A tryptophan, flanked along its helix by leucine, glutamine and arginine side chains, was the landmark of the site we will be looking at. It belonged to a HEAT repeat protein from Sediminitomix flava, possibly just one domain of it.

Here is the target: MILSTHSNAQNDSIVLEIIEYDVDAEEFQIDRENMKATGLVGFGCSYDGMSSDEVMSLENLIWDKRFNEIALLLNSKNTANRFLSVITIEKLIEEGLYSANESELETIEDNYKSNLYTNTCSGCTFFEKASLQELLNSDNEHLIRRQAILWLKQRINRKFIRSVKKNRK

And here is the starting minibinder, 83 residues long: MFFFLFYFLNLLSQGLKKENFKKARKEANIVELELIFEEDGLFIYKAYFKDPDDGEEYPVAEIAYDKEEDLYILMGYFGFEKR

Here is the predicted structure of the unmutated complex.
């Protein structure tokens, strides 16, 4: 049986198991507690309310306009970096600030189907593992995905977009 | 009084419609919302709690309001750091 986990004891409870028992479901269910999760996607969590290291690092890359380096993270072994880089590159493409090549587009599509897991946190009570597939396909239904969308709107705002486009002229 | 503040943050981490946010804010003694960003229906506030025991104000959260969804959501919070 796979027990559903919710991270009440900060990060250490994430390793506690949730096992769903279902004879027919065992082929269709992922044992979430046994899945290795890498990285942390957090916009404000833990005791100090800071963003996770991965979020802060990606913010710096955005601010410095190092978009090619963000695109390199699409293949990162750190699942948080994969999630953050996918949504950021997609936003940059949408705003006309980045042109992804064929390989990068294929990698984005692969990440949408990926069963790789990252740790996530929000506030002091939400600490959970989530797969790339779950986070990327959830639209506004997953708390972390929703926070990420709002985070991107704030960071890649109209002033920033104008700044990037002005430098191209 | 900190109990209600943590309860407020927990509710906010799940998202609150405007009317529920107004009620929860009063119960948590959030005395100020400082607008720090506004664009295209997205508002980001820094929220301040006033501790009745010492009368001091503490920044406790960054809160997003998405006008299209009518949803207040926790974006970040601060440990008990003085204003």
């Amino acid at each position: 049986m796979i027990l559903s986990t919710h991270s009440n004891a900060q990060n250490d409870s994430i390793v506690l198991e949730i096992i769903e028992y279902d004879v027919d479901a065992e082929e269709f269910q992922i044992d979430r507690e046994n899945m290795k999760a890498t990285g942390l996607v957090g916009f404000g969590c833990s005791y100090d309310g800071m963003s996770s290291d991965e979020v802060m690092s990606l913010e710096n890359l955005i601010w410095d306009k190092r978009f090619n380096e963000i695109a390199l993270l699409l293949n990162s072994k750190n699942t948080a970096n994969r999630f953050l880089s996918v949504i950021t590159i997609e936003k940059l493409i949408e705003e006309g600030l980045y042109s992804a090549n064929e390989s990068e587009l294929e990698t984005i599509e692969d990440n949408y189907k990926s069963n790789l897991y990252t740790n996530t946190c929000s506030g002091c009570t939400f600490f959970e593992k989530a797969s790339l597939q779950e986070l990327l396909n959830s639209d506004n239904e997953h708390l972390i995905r929703r926070q990420a969308i709002l985070w991107l709107k704030q960071r890649i705002n109209r002033k920033f977009i104008r700044s990037v486009k002005k430098n191209r002229k | 009084m900190f109990f209600f503040l943590f309860y407020f943050l927990n509710l906010l981490s799940q998202g609150l419609k405007k009317e529920n946010f107004k009620k929860a804010r009063k119960e948590a003694n959030i005395v100020e919302l400082e607008l720090i960003f506004e664009e295209d229906g997205l508002f980001i506030y820094k929220a301040y709690f006033k501790d009745p025991d010492d009368g001091e104000e503490y920044p406790v959260a960054e809160i997003a309001y998405d006008k299209e969804e009518d949803l207040y959501i926790l974006m970040g919070y601060f440990g008990f750091e003085k204003r």

Every structure and every verdict on binding came from computation, and nothing was measured. Each variant was built on the best design so far, which I will call the template. Mutated residues are always the binder's, and the partners I name for them are the target's.

We began with Ile73 to Gln, in the binder's fourth strand, where the isoleucine lay against the target's Leu143, Arg146 and Gln147. The variant was predicted to lose a great deal of affinity. No reliable complex emerged, probably because a polar amide suited this patch of leucine and aliphatic side-chain stems poorly.

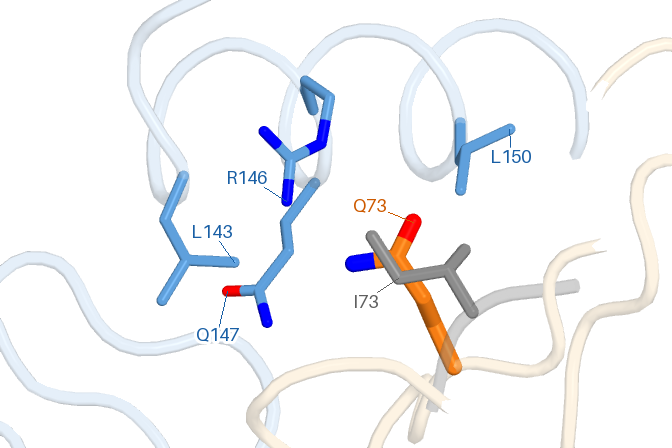
Ile73 to Gln beside Leu143, Arg146, Gln147 and Leu150, with the old side chain gray, the new one orange and target residues blue. These views use one predicted model apiece and draw its polar contacts as dashes; some don't hold up in repeat predictions, and the text doesn't count them.

Ile73 to Phe came with Lys18 to Glu, Ala24 to Leu and Glu34 to Lys, at positions without steady target contact. Under these mutations, predicted affinity moved sharply downward. The binder found no convincing placement. The ring may have been too bulky, though the other changes could have disturbed the fold.

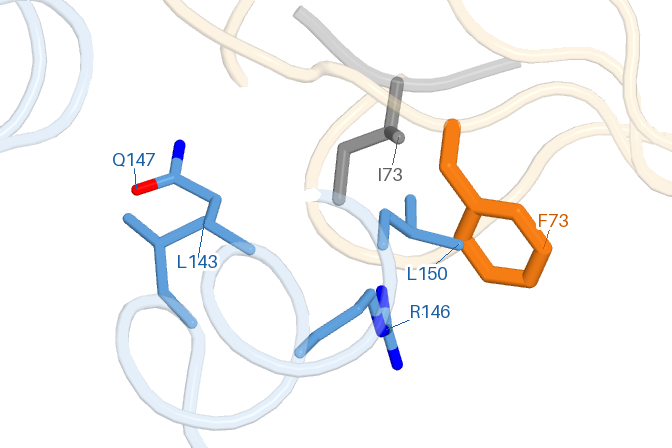
Ile73 to Phe with the target's Leu143, Arg146, Gln147 and Leu150.

Next came Gln14 to Ser, Glu39 to Asp, Ile44 to Val and Tyr77 to Asn. Gln14 had grazed Phe126, Glu39 had met Asn157 and Arg158, Ile44 had touched Gln154, and Tyr77 had lain along the target's loops around Gly49 and Gly123. With these swapped in, the binder ended up far weaker in the prediction. Its position became uncertain, and I cannot say which shortened side chain mattered.

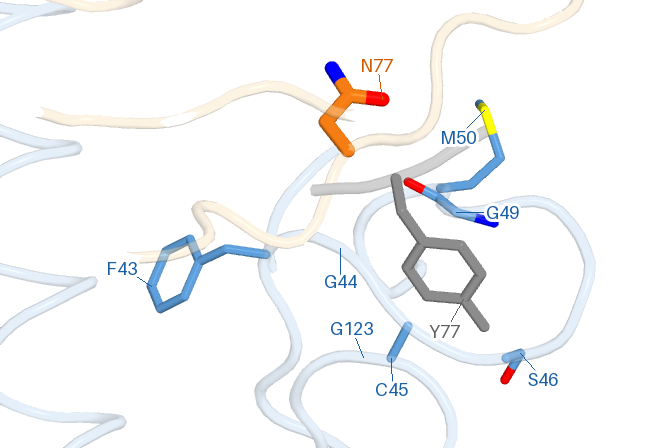
Tyr77 to Asn, laid onto the earlier pose, near the target's Gly44, Ser46, Gly49 and Gly123.

Another variant combined Leu42 to Gly, Ile73 to Met, Met75 to Phe and Gly76 to Asn. Besides Ile73's patch, this involved Leu42 against Leu150 and Lys153, Met75 against Gln147 and our tryptophan, Trp151, and Gly76 skimming the Gly49 loop. It was predicted to lose much of its affinity. No dependable pose remained, perhaps because so much nonpolar packing changed at once.

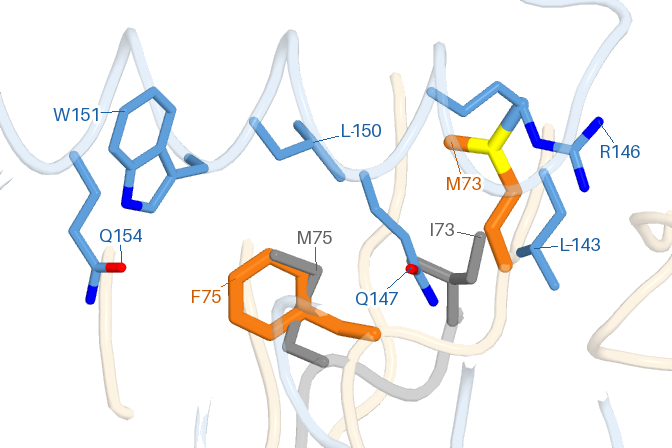
Met75 to Phe and Ile73 to Met, facing Leu143, Gln147, Leu150 and Trp151.

Glu69 to Met altered a loop residue that had no lasting hold on the target. Under this mutation, computed affinity moved upward, and the variant became the template. Met69 nestled against Asn140, Arg146, Ile149 and Leu150, where a flexible, nonpolar chain plausibly fitted better than a carboxylate. The binder also gained a backbone hydrogen bond between its Gln14 and Arg146, and a salt bridge from its Asp66 to Lys153.

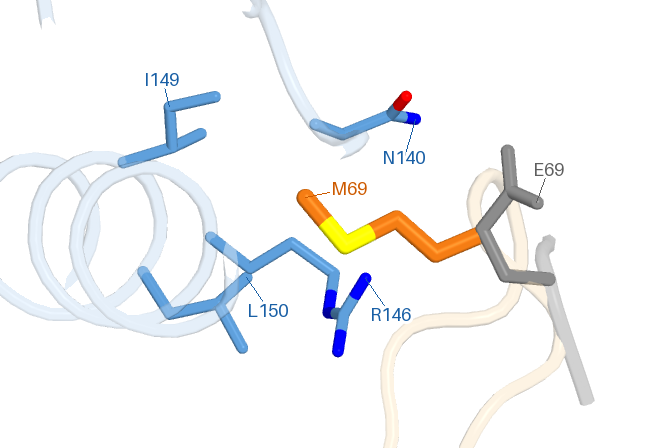
Glu69 to Met among Asn140, Arg146, Ile149 and Leu150.

Then we had Ser13 to Ala, in the first helix, and Ala64 to Tyr, in the third strand. The serine had only brushed Ser122 and Leu143, and the alanine Leu150. With the pair swapped in, the binder ended up stronger by prediction, and both were carried forward. Ala13 settled against Ser122 with a backbone hydrogen bond, while Tyr64 covered Leu150 and hydrogen-bonded to Arg155. The binder's Met75 reached Phe43, although Met69 left Ile149 and Leu150 and the Gln14 bond disappeared. Either mutation could have supplied the gain.

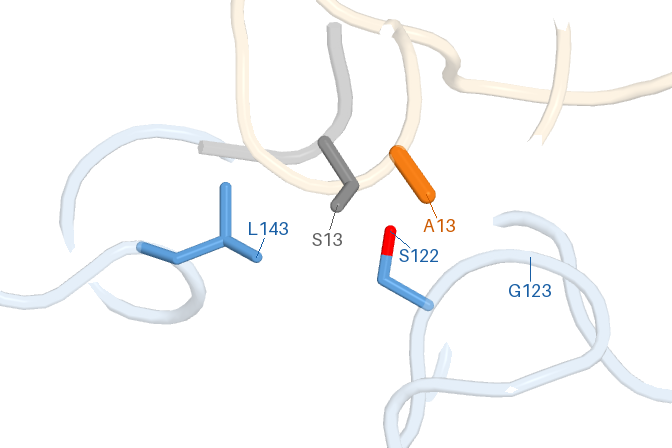
Ser13 to Ala next to Ser122, Gly123 and Leu143.

Phe6 to Arg, Phe37 to Ala, Leu71 to Asn and Leu74 to Met arrived together. The first three had rested on Cys124, on Gln154 and Asn157, and on Arg146, respectively, while Leu74's backbone bonded to Gln147. This variant was expected to lose affinity heavily. It could not be placed reliably, possibly because so much hydrophobic surface was gone.

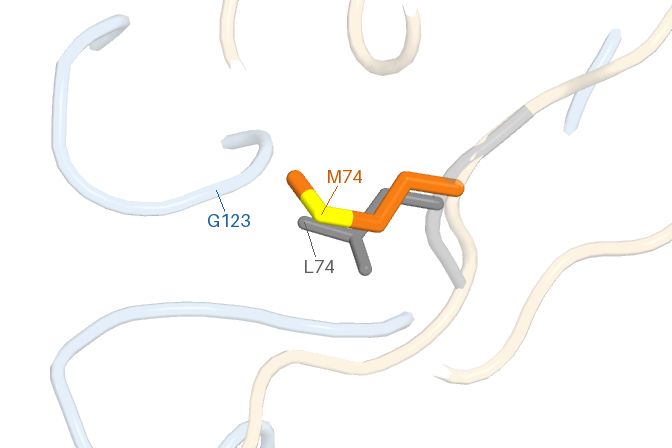
Leu74 to Met, shown with the target's Gly123.

Ala13 to Ser, at the Ser122 contact, was paired with Phe37 to Ser, at Gln154 and Asn157. Under this pair, modelled affinity moved steeply downward. Ser13 kept the alanine's contacts, but Ser37 held nothing, and new hydrogen bonds elsewhere did not compensate. That pointed to the missing ring, without isolating it.

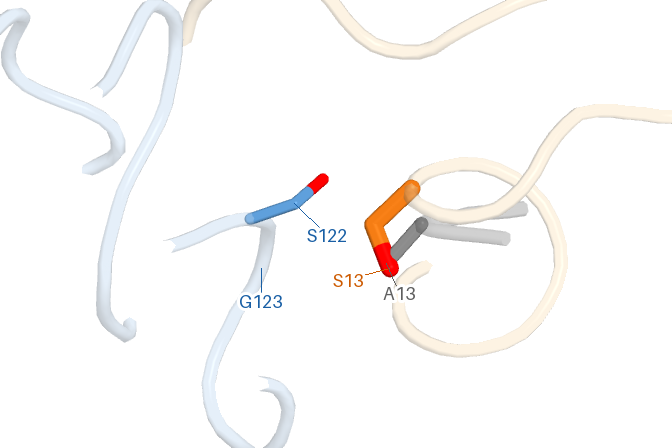
Ala13 to Ser beside Ser122 and Gly123.

Leu42 to Ile, Tyr64 to Met, Leu74 to Glu and Met75 to Pro all changed strand residues, which between them had touched Phe43 and the helix from Gln147 to Arg155. With these in, the binder came out much weaker in the model. No trustworthy complex formed. Proline, lacking an amide hydrogen, often disrupts strands, but it was only one suspect.

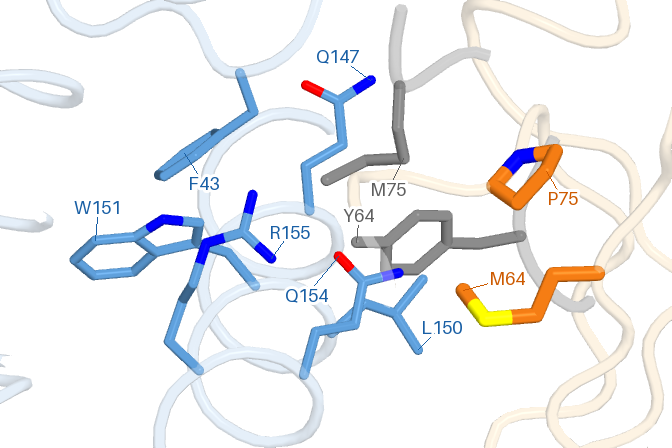
Tyr64 to Met and Met75 to Pro, with Phe43, Leu150, Trp151 and Arg155.

Asp40 to Glu lengthened the salt-bridge partner of Arg158, and Leu42 to Met replaced the leucine against Leu150 and Lys153. The variant was predicted to lose affinity. The bridge survived and Met42 added Gln154, but the pose shifted, costing the binder's Phe6 and Ala13 their packing and Tyr64 its bond to Arg155. The longer side chains may have nudged the binder out of position.

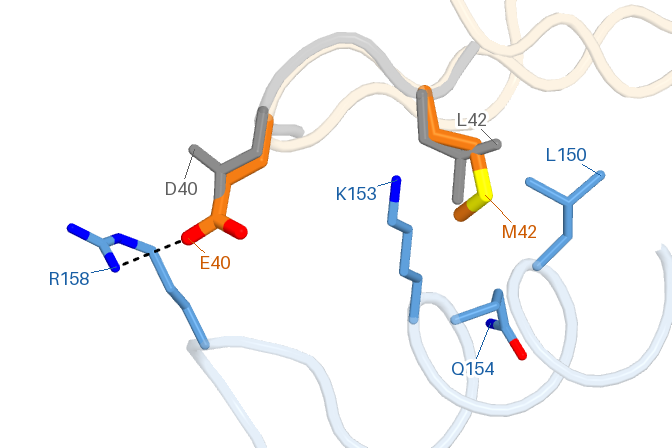
Leu42 to Met and Asp40 to Glu, opposite Leu150, Lys153, Gln154 and Arg158.

Tyr64 to Val changed only the residue spanning Leu150 and Arg155. Under it, predicted affinity moved a long way downward. The binder had no settled pose. Valine presumably could neither cover the leucine as well nor bond to the arginine, though the earlier designs had docked with alanine here, so the explanation was incomplete.

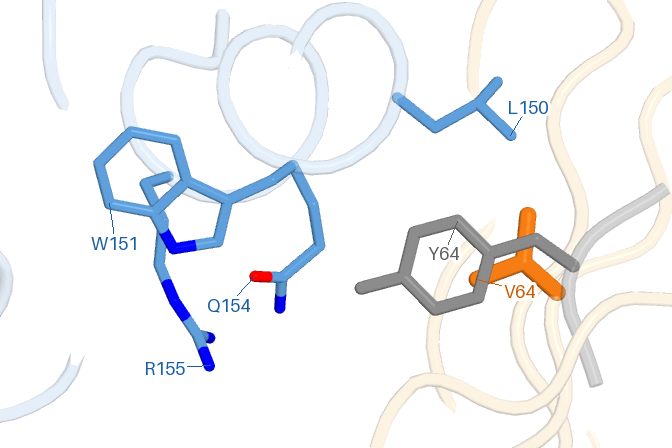
Tyr64 to Val near Leu150, Trp151, Gln154 and Arg155.

Ile73 to Val trimmed a side chain that by now leaned on Gln147. With valine swapped in, the binder was expected to bind about as well as the template, which stayed. Val73 touched Leu150 instead, and the binder's Gln14 regained its bond to Arg146. Unlike glutamine, valine kept the branched, nonpolar character that this spot seemed to prefer.

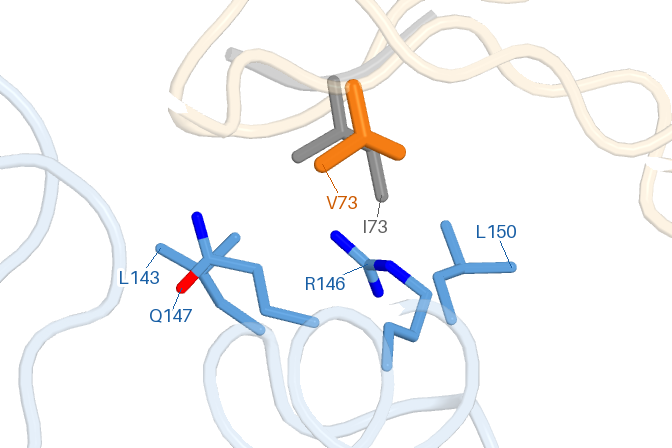
Ile73 to Val with Leu143, Arg146, Gln147 and Leu150.

Tyr77 to Glu replaced a ring then lying on the target's Tyr47, Asp48, Gly49 and Gly123. The variant was predicted to keep roughly the template's affinity, and was not adopted. The pose shifted, and the binder's Glu77 and Gly76 made backbone-to-backbone hydrogen bonds with Gly49 and Phe43, respectively. Main-chain pairing apparently made up for the ring.

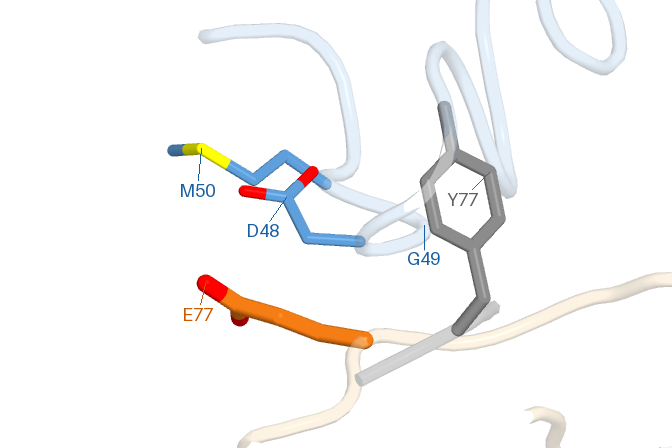
Tyr77 to Glu near Asp48, Gly49 and Met50, with the old binder laid onto the new pose.

Asp40 to Glu returned, now with Asp66 to Leu. Asp40 had paired with Arg158, and Asp66 had touched Leu150 and paired with Lys153. Under these mutations, computed affinity moved far downward. There was no credible pose. Leucine could not keep the lysine salt bridge, a likely cost, though Glu40 may have contributed.

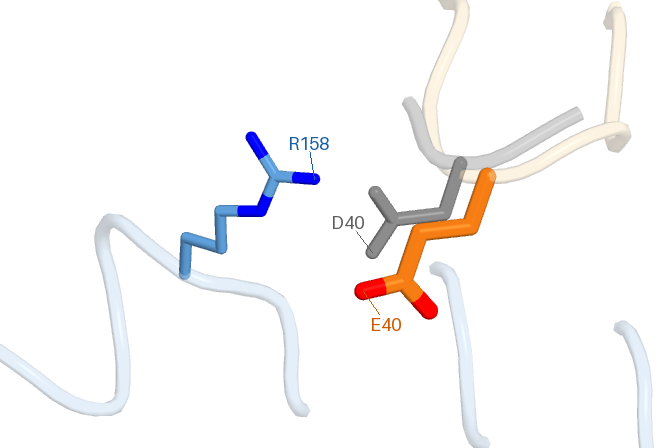
Asp40 to Glu with the target's Arg158.

Phe37 to Pro, Tyr64 to Phe, Leu71 to Tyr and Tyr77 to Phe changed the residues facing Gln154 and Asn157, Leu150 and Arg155, Arg146, and the Gly49 loop, respectively. With all of them in, the binder ended up a far weaker predicted partner. Its placement was unresolved. A proline in the first strand and the missing hydroxyl at position 64 were both plausible causes.

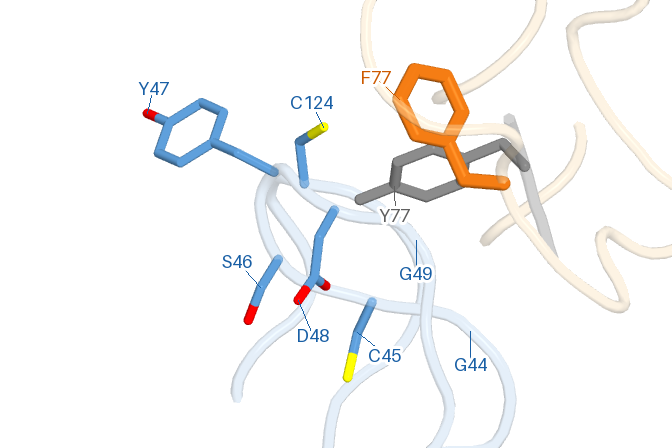
Tyr77 to Phe, laid onto the earlier pose, along the target's Gly44 to Gly49 and Cys124.

Phe2 to Ser and Pro59 to Ala, both without steady target contact, accompanied Ile44 to Val, at Gln154, and Tyr77 to Ile, at the Gly49 loop. The variant was predicted to gain affinity, and it became the template. Ile77 sat against Gly49 and paired with its backbone, Val44 only grazed Gln154, and Ser2 and Ala59 stayed clear. Isoleucine and alanine both suit strands better than proline does, so a steadier sheet is conceivable, but the contacts did not explain the gain.

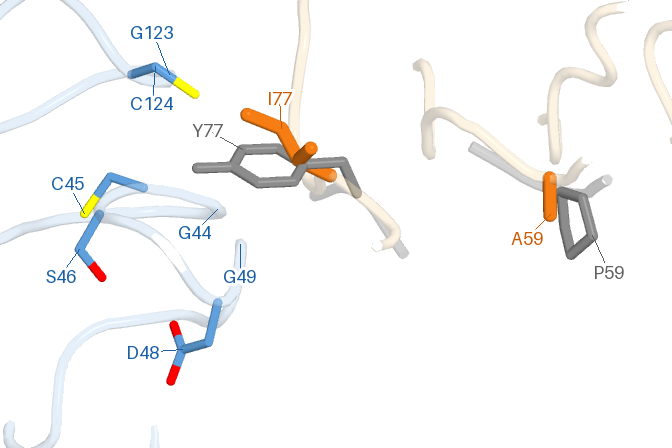
Tyr77 to Ile and Pro59 to Ala, with the target's Gly44, Asp48, Gly49 and Gly123.

Phe37 to His altered the ring lying on Gln154 and Asn157. Under this mutation, expected affinity dropped sharply. His37 hardly reached either residue, and the binder's Gln14 lost Phe126. As with serine, a smaller, more polar side chain seemed unable to cover that surface.

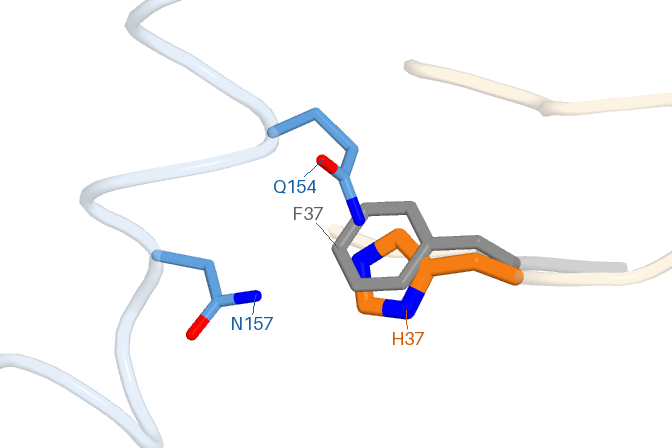
Phe37 to His beside Gln154 and Asn157.

The best design therefore carried Phe2 to Ser, Ser13 to Ala, Ile44 to Val, Pro59 to Ala, Ala64 to Tyr, Glu69 to Met and Tyr77 to Ile. It was predicted to bind far better than the start, with a confidently modelled interface.

Here is its sequence: MSFFLFYFLNLLAQGLKKENFKKARKEANIVELELIFEEDGLFVYKAYFKDPDDGEEYAVAEIYYDKEMDLYILMGIFGFEKR

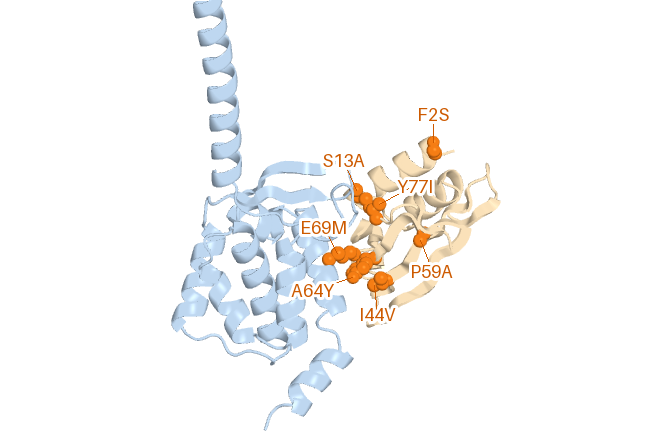
The whole final complex, with the target pale blue, the binder pale orange and side chains that differ from the start as orange spheres.

So what did this target want? The predictions favored broad, largely nonpolar coverage of its Leu143 to Arg155 helix and the residues just beyond. On the binder, that meant phenylalanine at 37, tyrosine at 64, methionine at 69, and isoleucine or valine at 73, the positions with the clearest evidence. They also favored, less directly, keeping Leu42, Met75 against Trp151, and Asp40 and Asp66 opposite the target's Arg158 and Lys153. Position 77 tolerated quite different side chains, with its backbone paired to the target's Gly49. The changes to avoid were smaller polar residues at 37, valine at 64, glutamine at 73 and, more tentatively, new prolines in the contacting strands.